A phenylalanine on a loop of the target, a DUF1416 domain-containing protein from Streptomyces, is the landmark of this site. The starting design, a 74-residue minibinder, gathers several side chains around it.

Target sequence: MCGAKAGGPDASTIKPGETTIQGSVTRDGEPVTGYVRLLDSTGEFTAEVPTSATGQFRFYAAEGTWTVRALVPGGTADRTVVAQQGGLAEVAIAV

Starting binder: NEIKRIKKIGRKVFEELRKKGYHGFAFFEPYKDNIILQGVFFEDEKDAKEFLKILRKYDKKLAKIYKELIKKYQ

Predicted starting complex, target first:
Amino acid sequence: MCGAKAGGPDASTIKPGETTIQGSVTRDGEPVTGYVRLLDSTGEFTAEVPTSATGQFRFYAAEGTWTVRALVPGGTADRTVVAQQGGLAEVAIAV
Amino acid sequence: NEIKRIKKIGRKVFEELRKKGYHGFAFFEPYKDNIILQGVFFEDEKDAKEFLKILRKYDKKLAKIYKELIKKYQ
Repeated sequence: MCGAKAGGPDASTIKPGETTIQGSVTRDGEPVTGYVRLLDSTGEFTAEVPTSATGQFRFYAAEGTWTVRALVPGGTADRTVVAQQGGLAEVAIAV
Repeated sequence: NEIKRIKKIGRKVFEELRKKGYHGFAFFEPYKDNIILQGVFFEDEKDAKEFLKILRKYDKKLAKIYKELIKKYQ
């Protein structure tokens, strides 16, 4: 039985050299089935992915300021992240 | 501008696609003179076909670009 992880997928699985934004979506400590939307610094849609079975998500993106929006039953939640070139930005979203 | 237009199309496409459920992603981000930076991937052909069907309603040229990218990476 899988519990929710505090962060995103294992960092060792990141494609070398990629600027990475990843994390998890939980409700009451449990993984949530839903989608995560990536919004650019002007609030415009860039991408959307489903959460994994463990509530995790990952984007490979350009460096800059991004908004990560969880889209789940019952509502949405936003987190702002700053991604640096070749770095890892990790976020935990509790809904 | 053209980048904002394409991103608004991406939002509408994924709003429709989410109603059917899907596993995959597509990026609507420019790379130089192109809007495809980080690629496109769908776990099965059904989702890719539905994505392209919906996208074609908004922009046939963009749908052709994504169709070629899907062939290249899947």

That phenylalanine is target Phe45, and binder Lys7, Arg11, Phe14 and Phe28 all lie against it. Further along, binder Arg18 and Tyr22 meet target Tyr35 and Glu48, while binder Phe25 and Phe27 rest on the target's strands. All structures and binding outcomes here are computed, not measured. Each round makes its substitutions in the binder, starting from the running best.

## Round 1: Glu45Lys

The predicted effect of Glu45Lys on binding is favorable. This position in the binder's second helix has no steady contact with the target before or after, so contacts don't explain the gain. The charge reversal might suit a target that is acidic overall. Lys45 is carried forward.

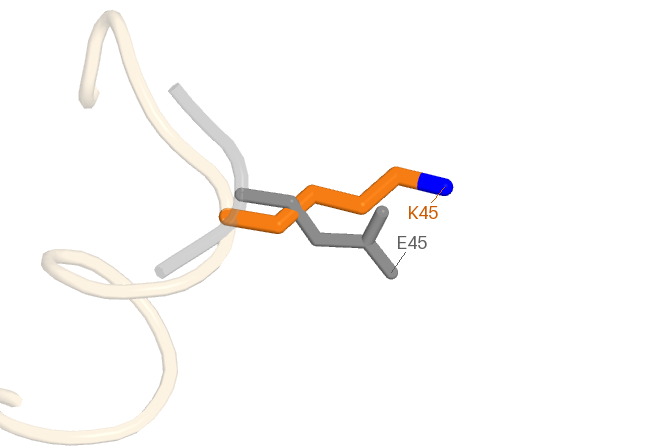
Binder Glu45Lys, with the old side chain gray and the new one orange; target residues, blue in close-ups, are too distant to appear here. Dashes in these pictures mark polar contacts in a single prediction; a bond that most other predictions lack is treated as absent in the text.

## Round 2: Phe41Leu

The binder is changed by Phe41Leu, and predicted binding suffers. Neither side chain holds a contact with the target from this spot in the second strand, yet the pose shifts. The ring may support the binder's own packing in a way the smaller leucine cannot. Phe41 stays.

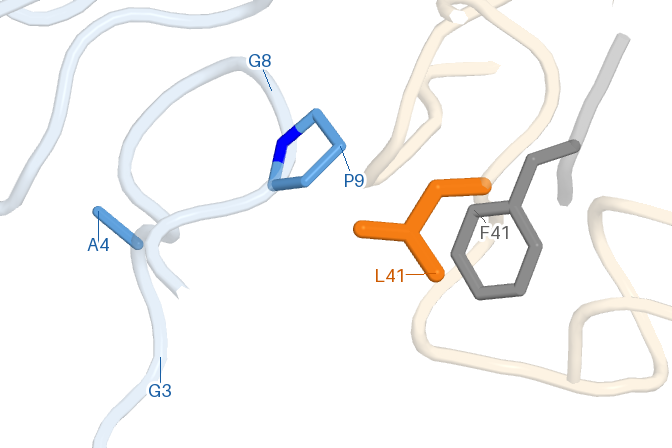
Binder Phe41Leu, with target Gly3, Ala4, Gly8 and Pro9.

## Round 3: Phe28Tyr

Phe28Tyr is predicted to be strongly affinity-reducing. Binder Phe28, in a loop, lies against target Phe45 and makes a backbone-to-backbone hydrogen bond with target Thr46. With tyrosine, the binder cannot be placed reliably. Only a hydroxyl has been added, which suggests the ring's surroundings lack either the room or a polar partner for it. Phe28 is retained.

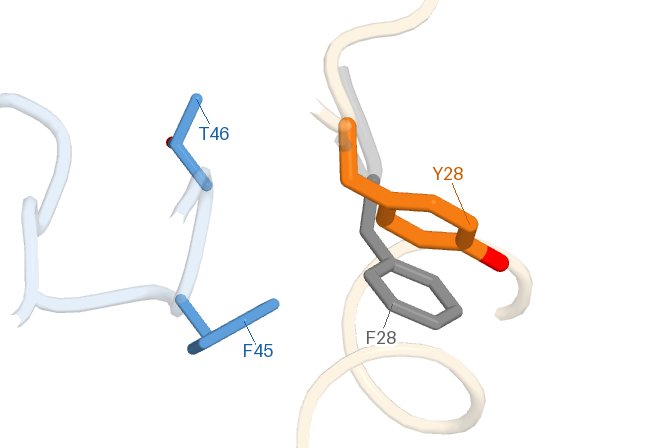
Binder Phe28Tyr, with target Phe45 and Thr46.

## Round 4: Glu29Arg

With Glu29Arg in place, the binder is expected to fall far short of the running best. The loop glutamate rests against target Thr46, whereas the arginine variant has no trustworthy docking. A longer, positive side chain may disturb this loop and the backbone pairing next door. An acidic target evidently need not welcome positive charge everywhere, and Glu29 stays.

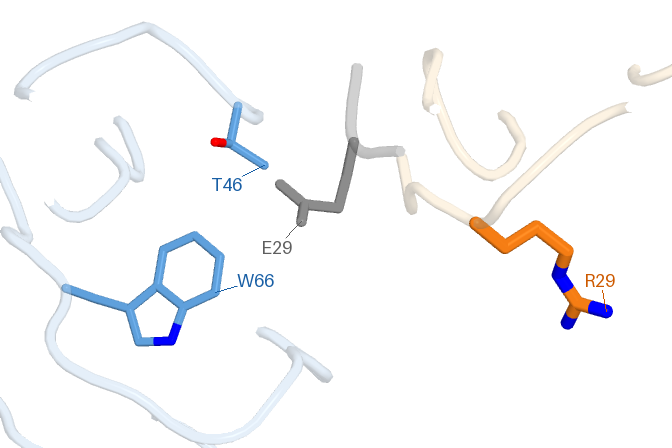
Binder Glu29Arg laid onto the earlier design's pose, with target Thr46 and Trp66.

## Round 5: Arg11Gln + Glu43Ala

Assessed together, Arg11Gln + Glu43Ala underperform the running best in predicted binding. In the first helix, glutamine still touches target Phe45 as arginine did, and binder loop position 43 has no lasting contact either way. The pose shifts and binder Phe25 picks up target Pro9, but that does not rescue the design. Neither substitution can be blamed alone, and both are dropped.

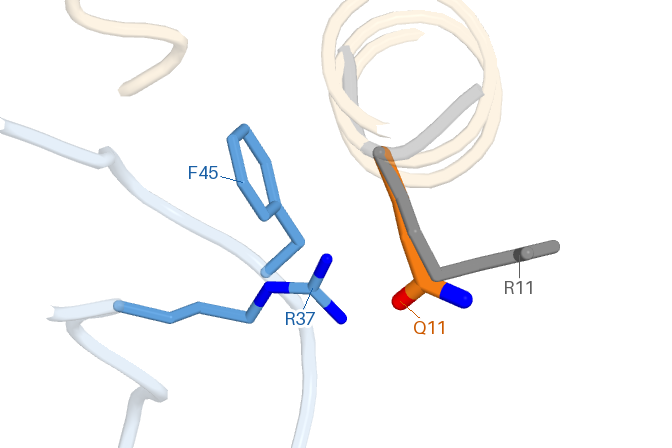
Binder Arg11Gln, with target Arg37 and Phe45.

## Round 6: Tyr22Trp + Glu43Leu

The computed effect of Tyr22Trp + Glu43Leu on binding is very unfavorable. Binder Tyr22 reaches from a loop to target Tyr35 and Pro50, and hydrogen bonds to target Tyr35 and Glu48. The variant yields no convincing complex. Tryptophan may be too bulky here, though the leucine could also contribute. Neither is kept.

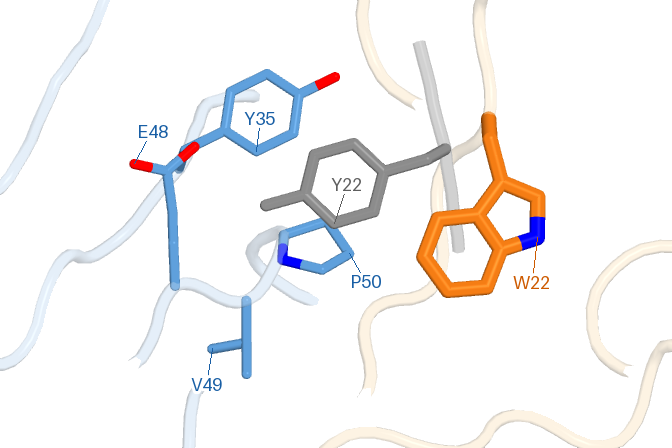
Binder Tyr22Trp, with target Tyr35, Glu48, Val49 and Pro50.

## Round 7: Gly21Asn + Glu43Arg

The binder takes on Gly21Asn + Glu43Arg, and a large predicted impairment follows. Binder Gly21 only grazes target Tyr35 and binder Glu43 has no regular partner, yet the variant's placement becomes uncertain. Glycine may permit a loop shape that positions binder Tyr22. However, Glu43 has now been replaced in three losing pairs, so it cannot be cleared. This pair is discarded.

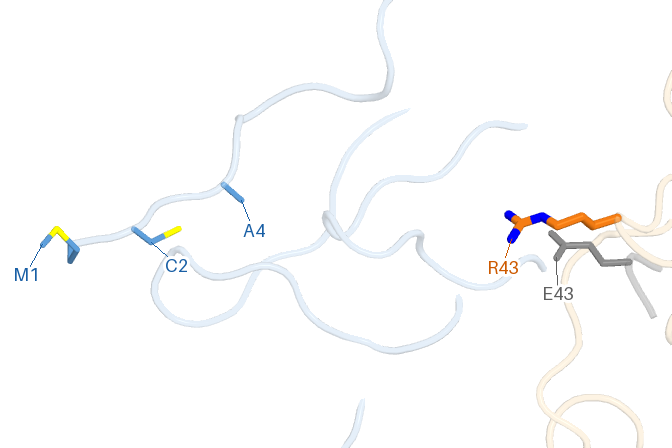
Binder Glu43Arg, with target Met1, Cys2 and Ala4.

## Round 8: Gly10Trp

Gly10Trp comes out as sharply affinity-reducing in the prediction. Binder Gly10, in the first helix, just brushes target Phe45, and tryptophan leaves no dependable pose. The likely reading is that having no side chain here leaves room for the target's ring, so an apparent gap need not be worth filling. Gly10 remains.

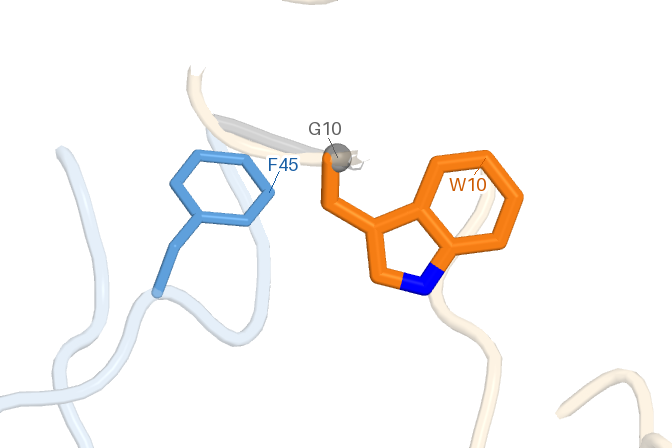
Binder Gly10Trp laid onto the earlier design's pose, with target Phe45.

## Round 9: Glu15Asp + Asn34Gly

With Glu15Asp + Asn34Gly in place, the binder is predicted to outperform the running best. In the first helix, Glu15 hardly meets target Arg37, but the shorter aspartate forms a salt bridge with it. Binder loop position 34 has no steady target contact in either form. Elsewhere, binder Phe25 gains target Pro9 and binder Glu43 gains target Lys5.

The salt bridge is the most plausible explanation, especially as it could offset the repulsion between target Arg37 and binder Arg18, but nothing isolates it. Both substitutions are carried forward.

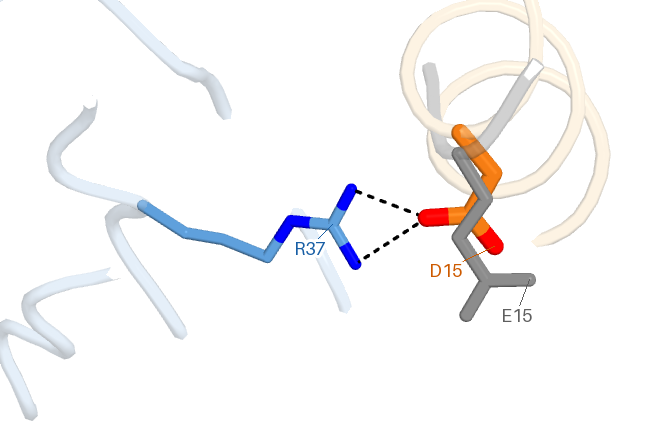
Binder Glu15Asp, with target Arg37.

## Round 10: Arg11His

On assessing Arg11His, predicted binding falls well below that of the running best. Binder Arg11 lies against target Phe45, and the histidine variant cannot be docked with confidence. A flexible chain may fit along that ring better than a short, rigid imidazole. That would agree with glutamine keeping the contact in round 5, although that design also lost ground. Arg11 stays.

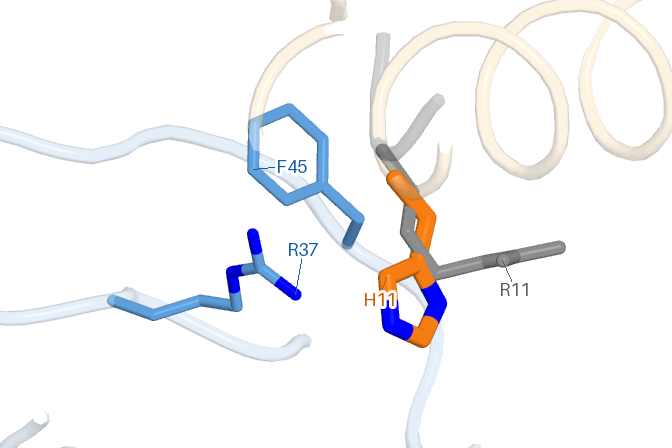
Binder Arg11His, with target Arg37 and Phe45.

## Round 11: Lys7Tyr

The modelled effect of Lys7Tyr on binding is strongly unfavorable. From the first helix, the lysine forms a salt bridge with target Asp40, hydrogen bonds to target Thr46 and lies along target Glu44 and Phe45. Tyrosine instead touches target Phe45, Ala47 and Glu48 in a different pose. Aromatic packing seems a poor trade for a charged tip with two polar partners, and Lys7 is retained.

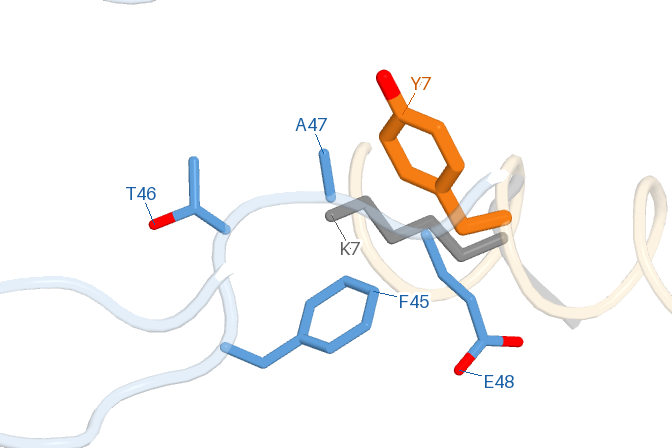
Binder Lys7Tyr, with the old binder laid onto the new pose beside target Phe45, Thr46, Ala47 and Glu48.

## Round 12: Arg18Tyr

The binder is changed by Arg18Tyr, and what follows is a steep drop in predicted binding. In the running best, this first-helix arginine contacts target Tyr35 and Leu71 and forms a salt bridge with target Glu48. Tyrosine gives no credible placement. Removing a positive charge near target Arg37 might look helpful, but the pairing with Glu48 probably matters more. Arg18 stays.

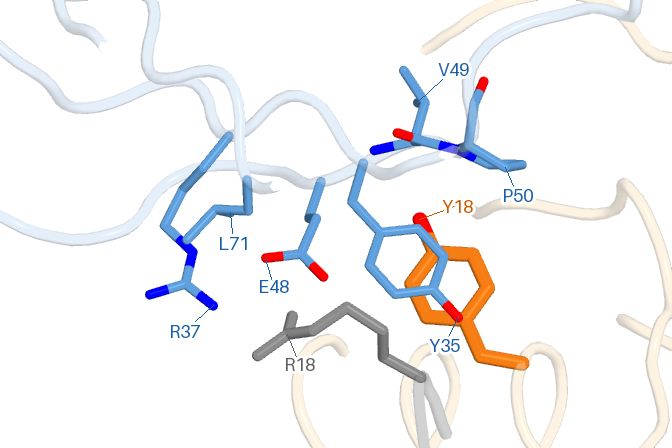
Binder Arg18Tyr, with target residues including Tyr35, Arg37, Glu48 and Leu71.

## Round 13: Leu37Pro

Leu37Pro is computed to be affinity-enhancing. The loop leucine only skims target Lys15, and proline has no persistent target contact, so direct contacts don't account for the improvement. Proline restricts the backbone and may settle this loop in a useful shape. Pro37 joins the running best.

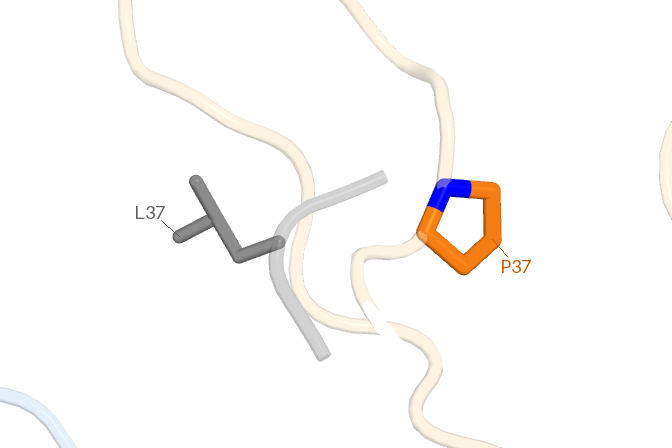
Binder Leu37Pro, with the old binder laid onto the new pose and no target residue near enough to draw.

## Round 14: Tyr31Glu

With Tyr31Glu in place, the binder roughly matches the running best in predicted binding. The loop tyrosine leans on target Lys15. Glutamate gives up that contact without forming the salt bridge its charge might suggest. The contact appears to be worth little, but with no clear gain, Tyr31 stays.

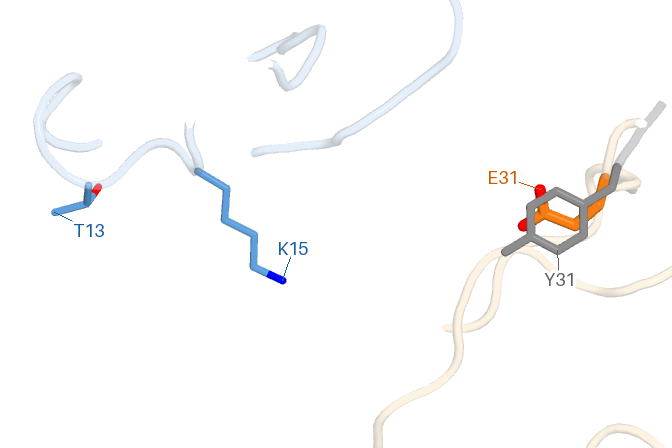
Binder Tyr31Glu, with target Thr13 and Lys15.

## Round 15: Gly39Ile

When Gly39Ile is assessed, the binder is predicted to trail the running best by a wide margin. Neither residue at this loop position steadily touches the target. The pose shifts, bringing binder Tyr22 onto target Pro50 and separating binder Glu29 from the like-charged target Asp40. Both changes look benign and leave the loss unexplained. A branched side chain may distort the binder's own loop. Gly39 is kept.

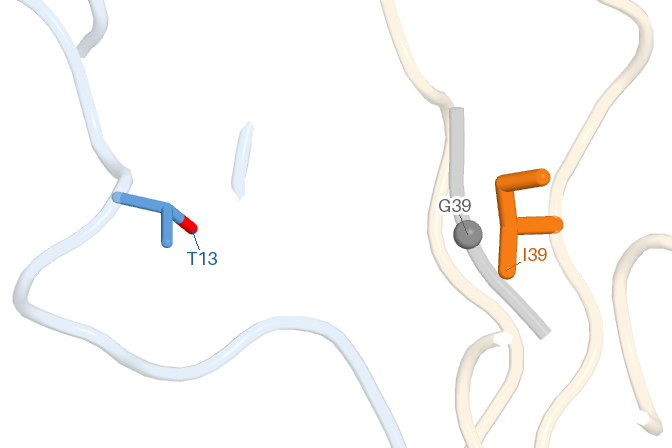
Binder Gly39Ile, with target Thr13.

## Round 16: Gly10Leu + Phe27Met

The expected effect of Gly10Leu + Phe27Met on binding is heavily unfavorable. Leucine does reach target Phe45, but the pose moves. Binder Phe27, in the first strand, had covered target Pro9, Thr46, Ala47 and Phe59, while methionine meets only target Tyr60. Binder Phe28 loses both its contact with target Phe45 and its backbone bond to Thr46, and binder Arg18 loses its packing against target Glu48.

New contacts from binder Tyr22, Phe25 and Pro30 do not compensate. Leucine may wedge the interface apart, in line with round 8, but losing the aromatic ring could matter as much. Both are dropped.

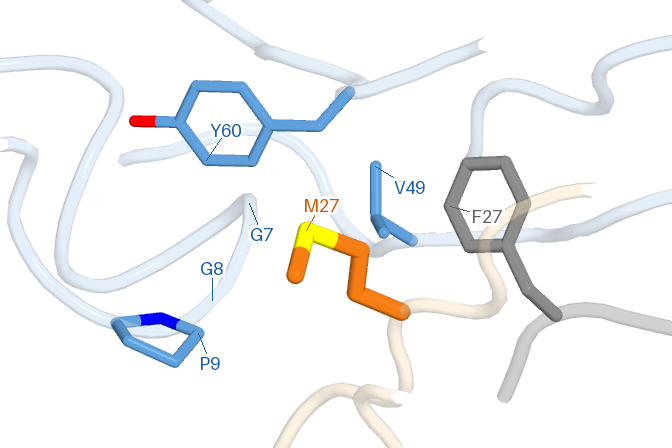
Binder Phe27Met, with the old binder laid onto the new pose beside target Gly7, Gly8, Pro9, Val49 and Tyr60.

## Round 17: His23Lys

The binder receives His23Lys, with no net effect on predicted binding. Both side chains only graze target Pro50 from their loop, which suggests a tolerant position at the rim. Binder Phe27 gains a contact with target Gly3 to no evident benefit. His23 stays.

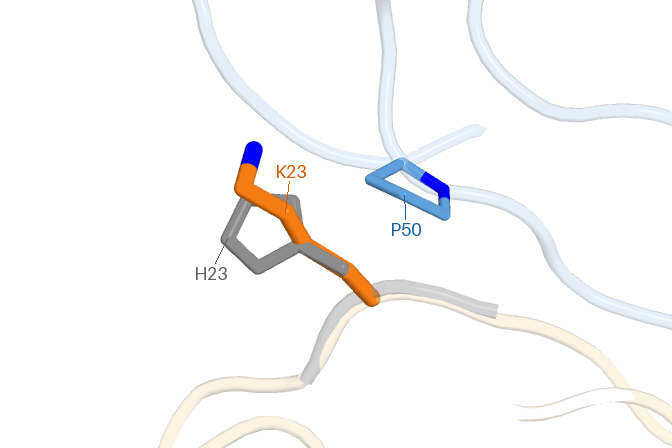
Binder His23Lys, with target Pro50.

## Round 18: Asp44Lys

Asp44Lys is predicted to be affinity-neutral. This binder loop position has no stable target contact with either charge. A similar reversal helped next door in round 1, so overall charge is unlikely to be the whole story there. The substitution is not carried forward.

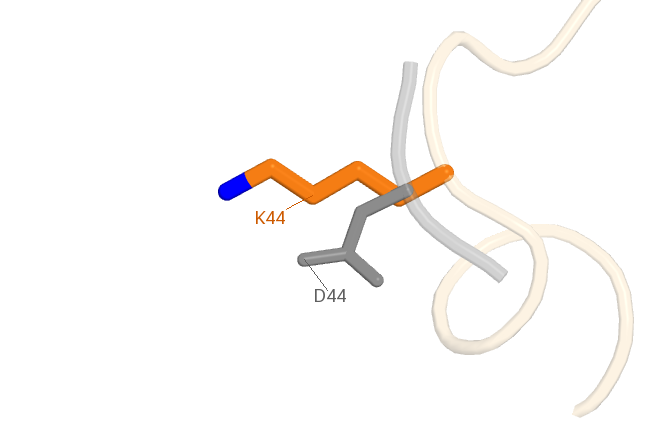
Binder Asp44Lys, with no target residue close enough to show.

## Round 19: Tyr22Phe

With Tyr22Phe in place, the binder is expected to perform about like the running best. Phenylalanine keeps the backbone hydrogen bond to target Tyr35 and the packing against target Tyr35 and Glu48, and adds contact with target Pro50. The hydrogen bonds to Glu48 disappear. The hydroxyl therefore seems dispensable, or the extra packing makes up for it. Tyr22 remains.

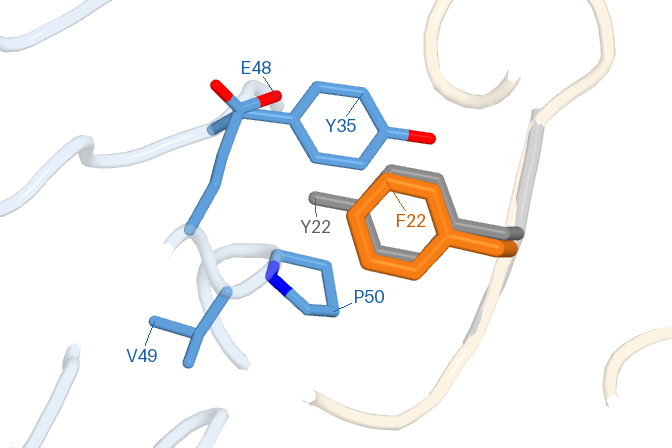
Binder Tyr22Phe, with target Tyr35, Glu48, Val49 and Pro50.

## The resulting design and its lessons

The overall best design carries Glu15Asp + Asn34Gly + Leu37Pro + Glu45Lys. It is predicted to bind far better than the start, and its interface is modelled with confidence.

Final binder: NEIKRIKKIGRKVFDELRKKGYHGFAFFEPYKDGIIPQGVFFEDKKDAKEFLKILRKYDKKLAKIYKELIKKYQ

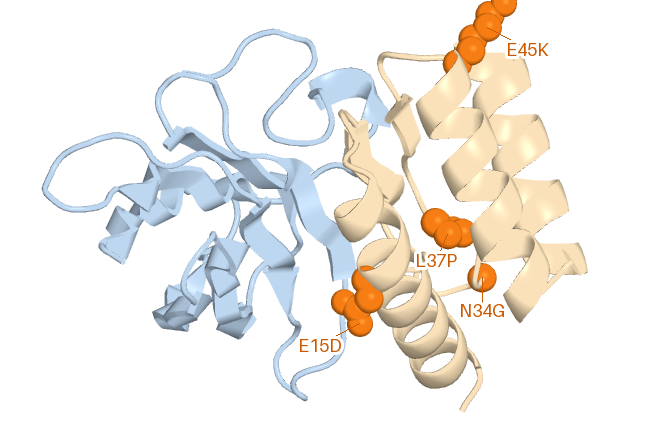
The whole final complex, with the target pale blue, the binder pale orange and side chains that differ from the start as orange spheres.

The predictions favor a close fit around target Phe45. On the binder, that means phenylalanine at 28 with its backbone paired to target Thr46, a long arginine at 11, and glycine at 10, apparently to leave room. Binder Phe14 and Phe27 extend the aromatic surface, though the first is untested and the second was changed only in a pair.

Around that center, they favor matched charges: binder Lys7 with target Asp40, binder Arg18 with target Glu48 and, on the evidence of a paired substitution, binder Asp15 with target Arg37. Binder position 22 takes either tyrosine or phenylalanine against target Tyr35, and positions 23, 31 and 44 tolerate the substitutions tried. Away from direct contact, the predictions prefer binder Pro37, Phe41 and Lys45.

They argue against bulk at binder Gly10 or Gly39, a hydroxyl on Phe28, arginine at 29, and rings in place of the long basic side chains at 7, 11 and 18.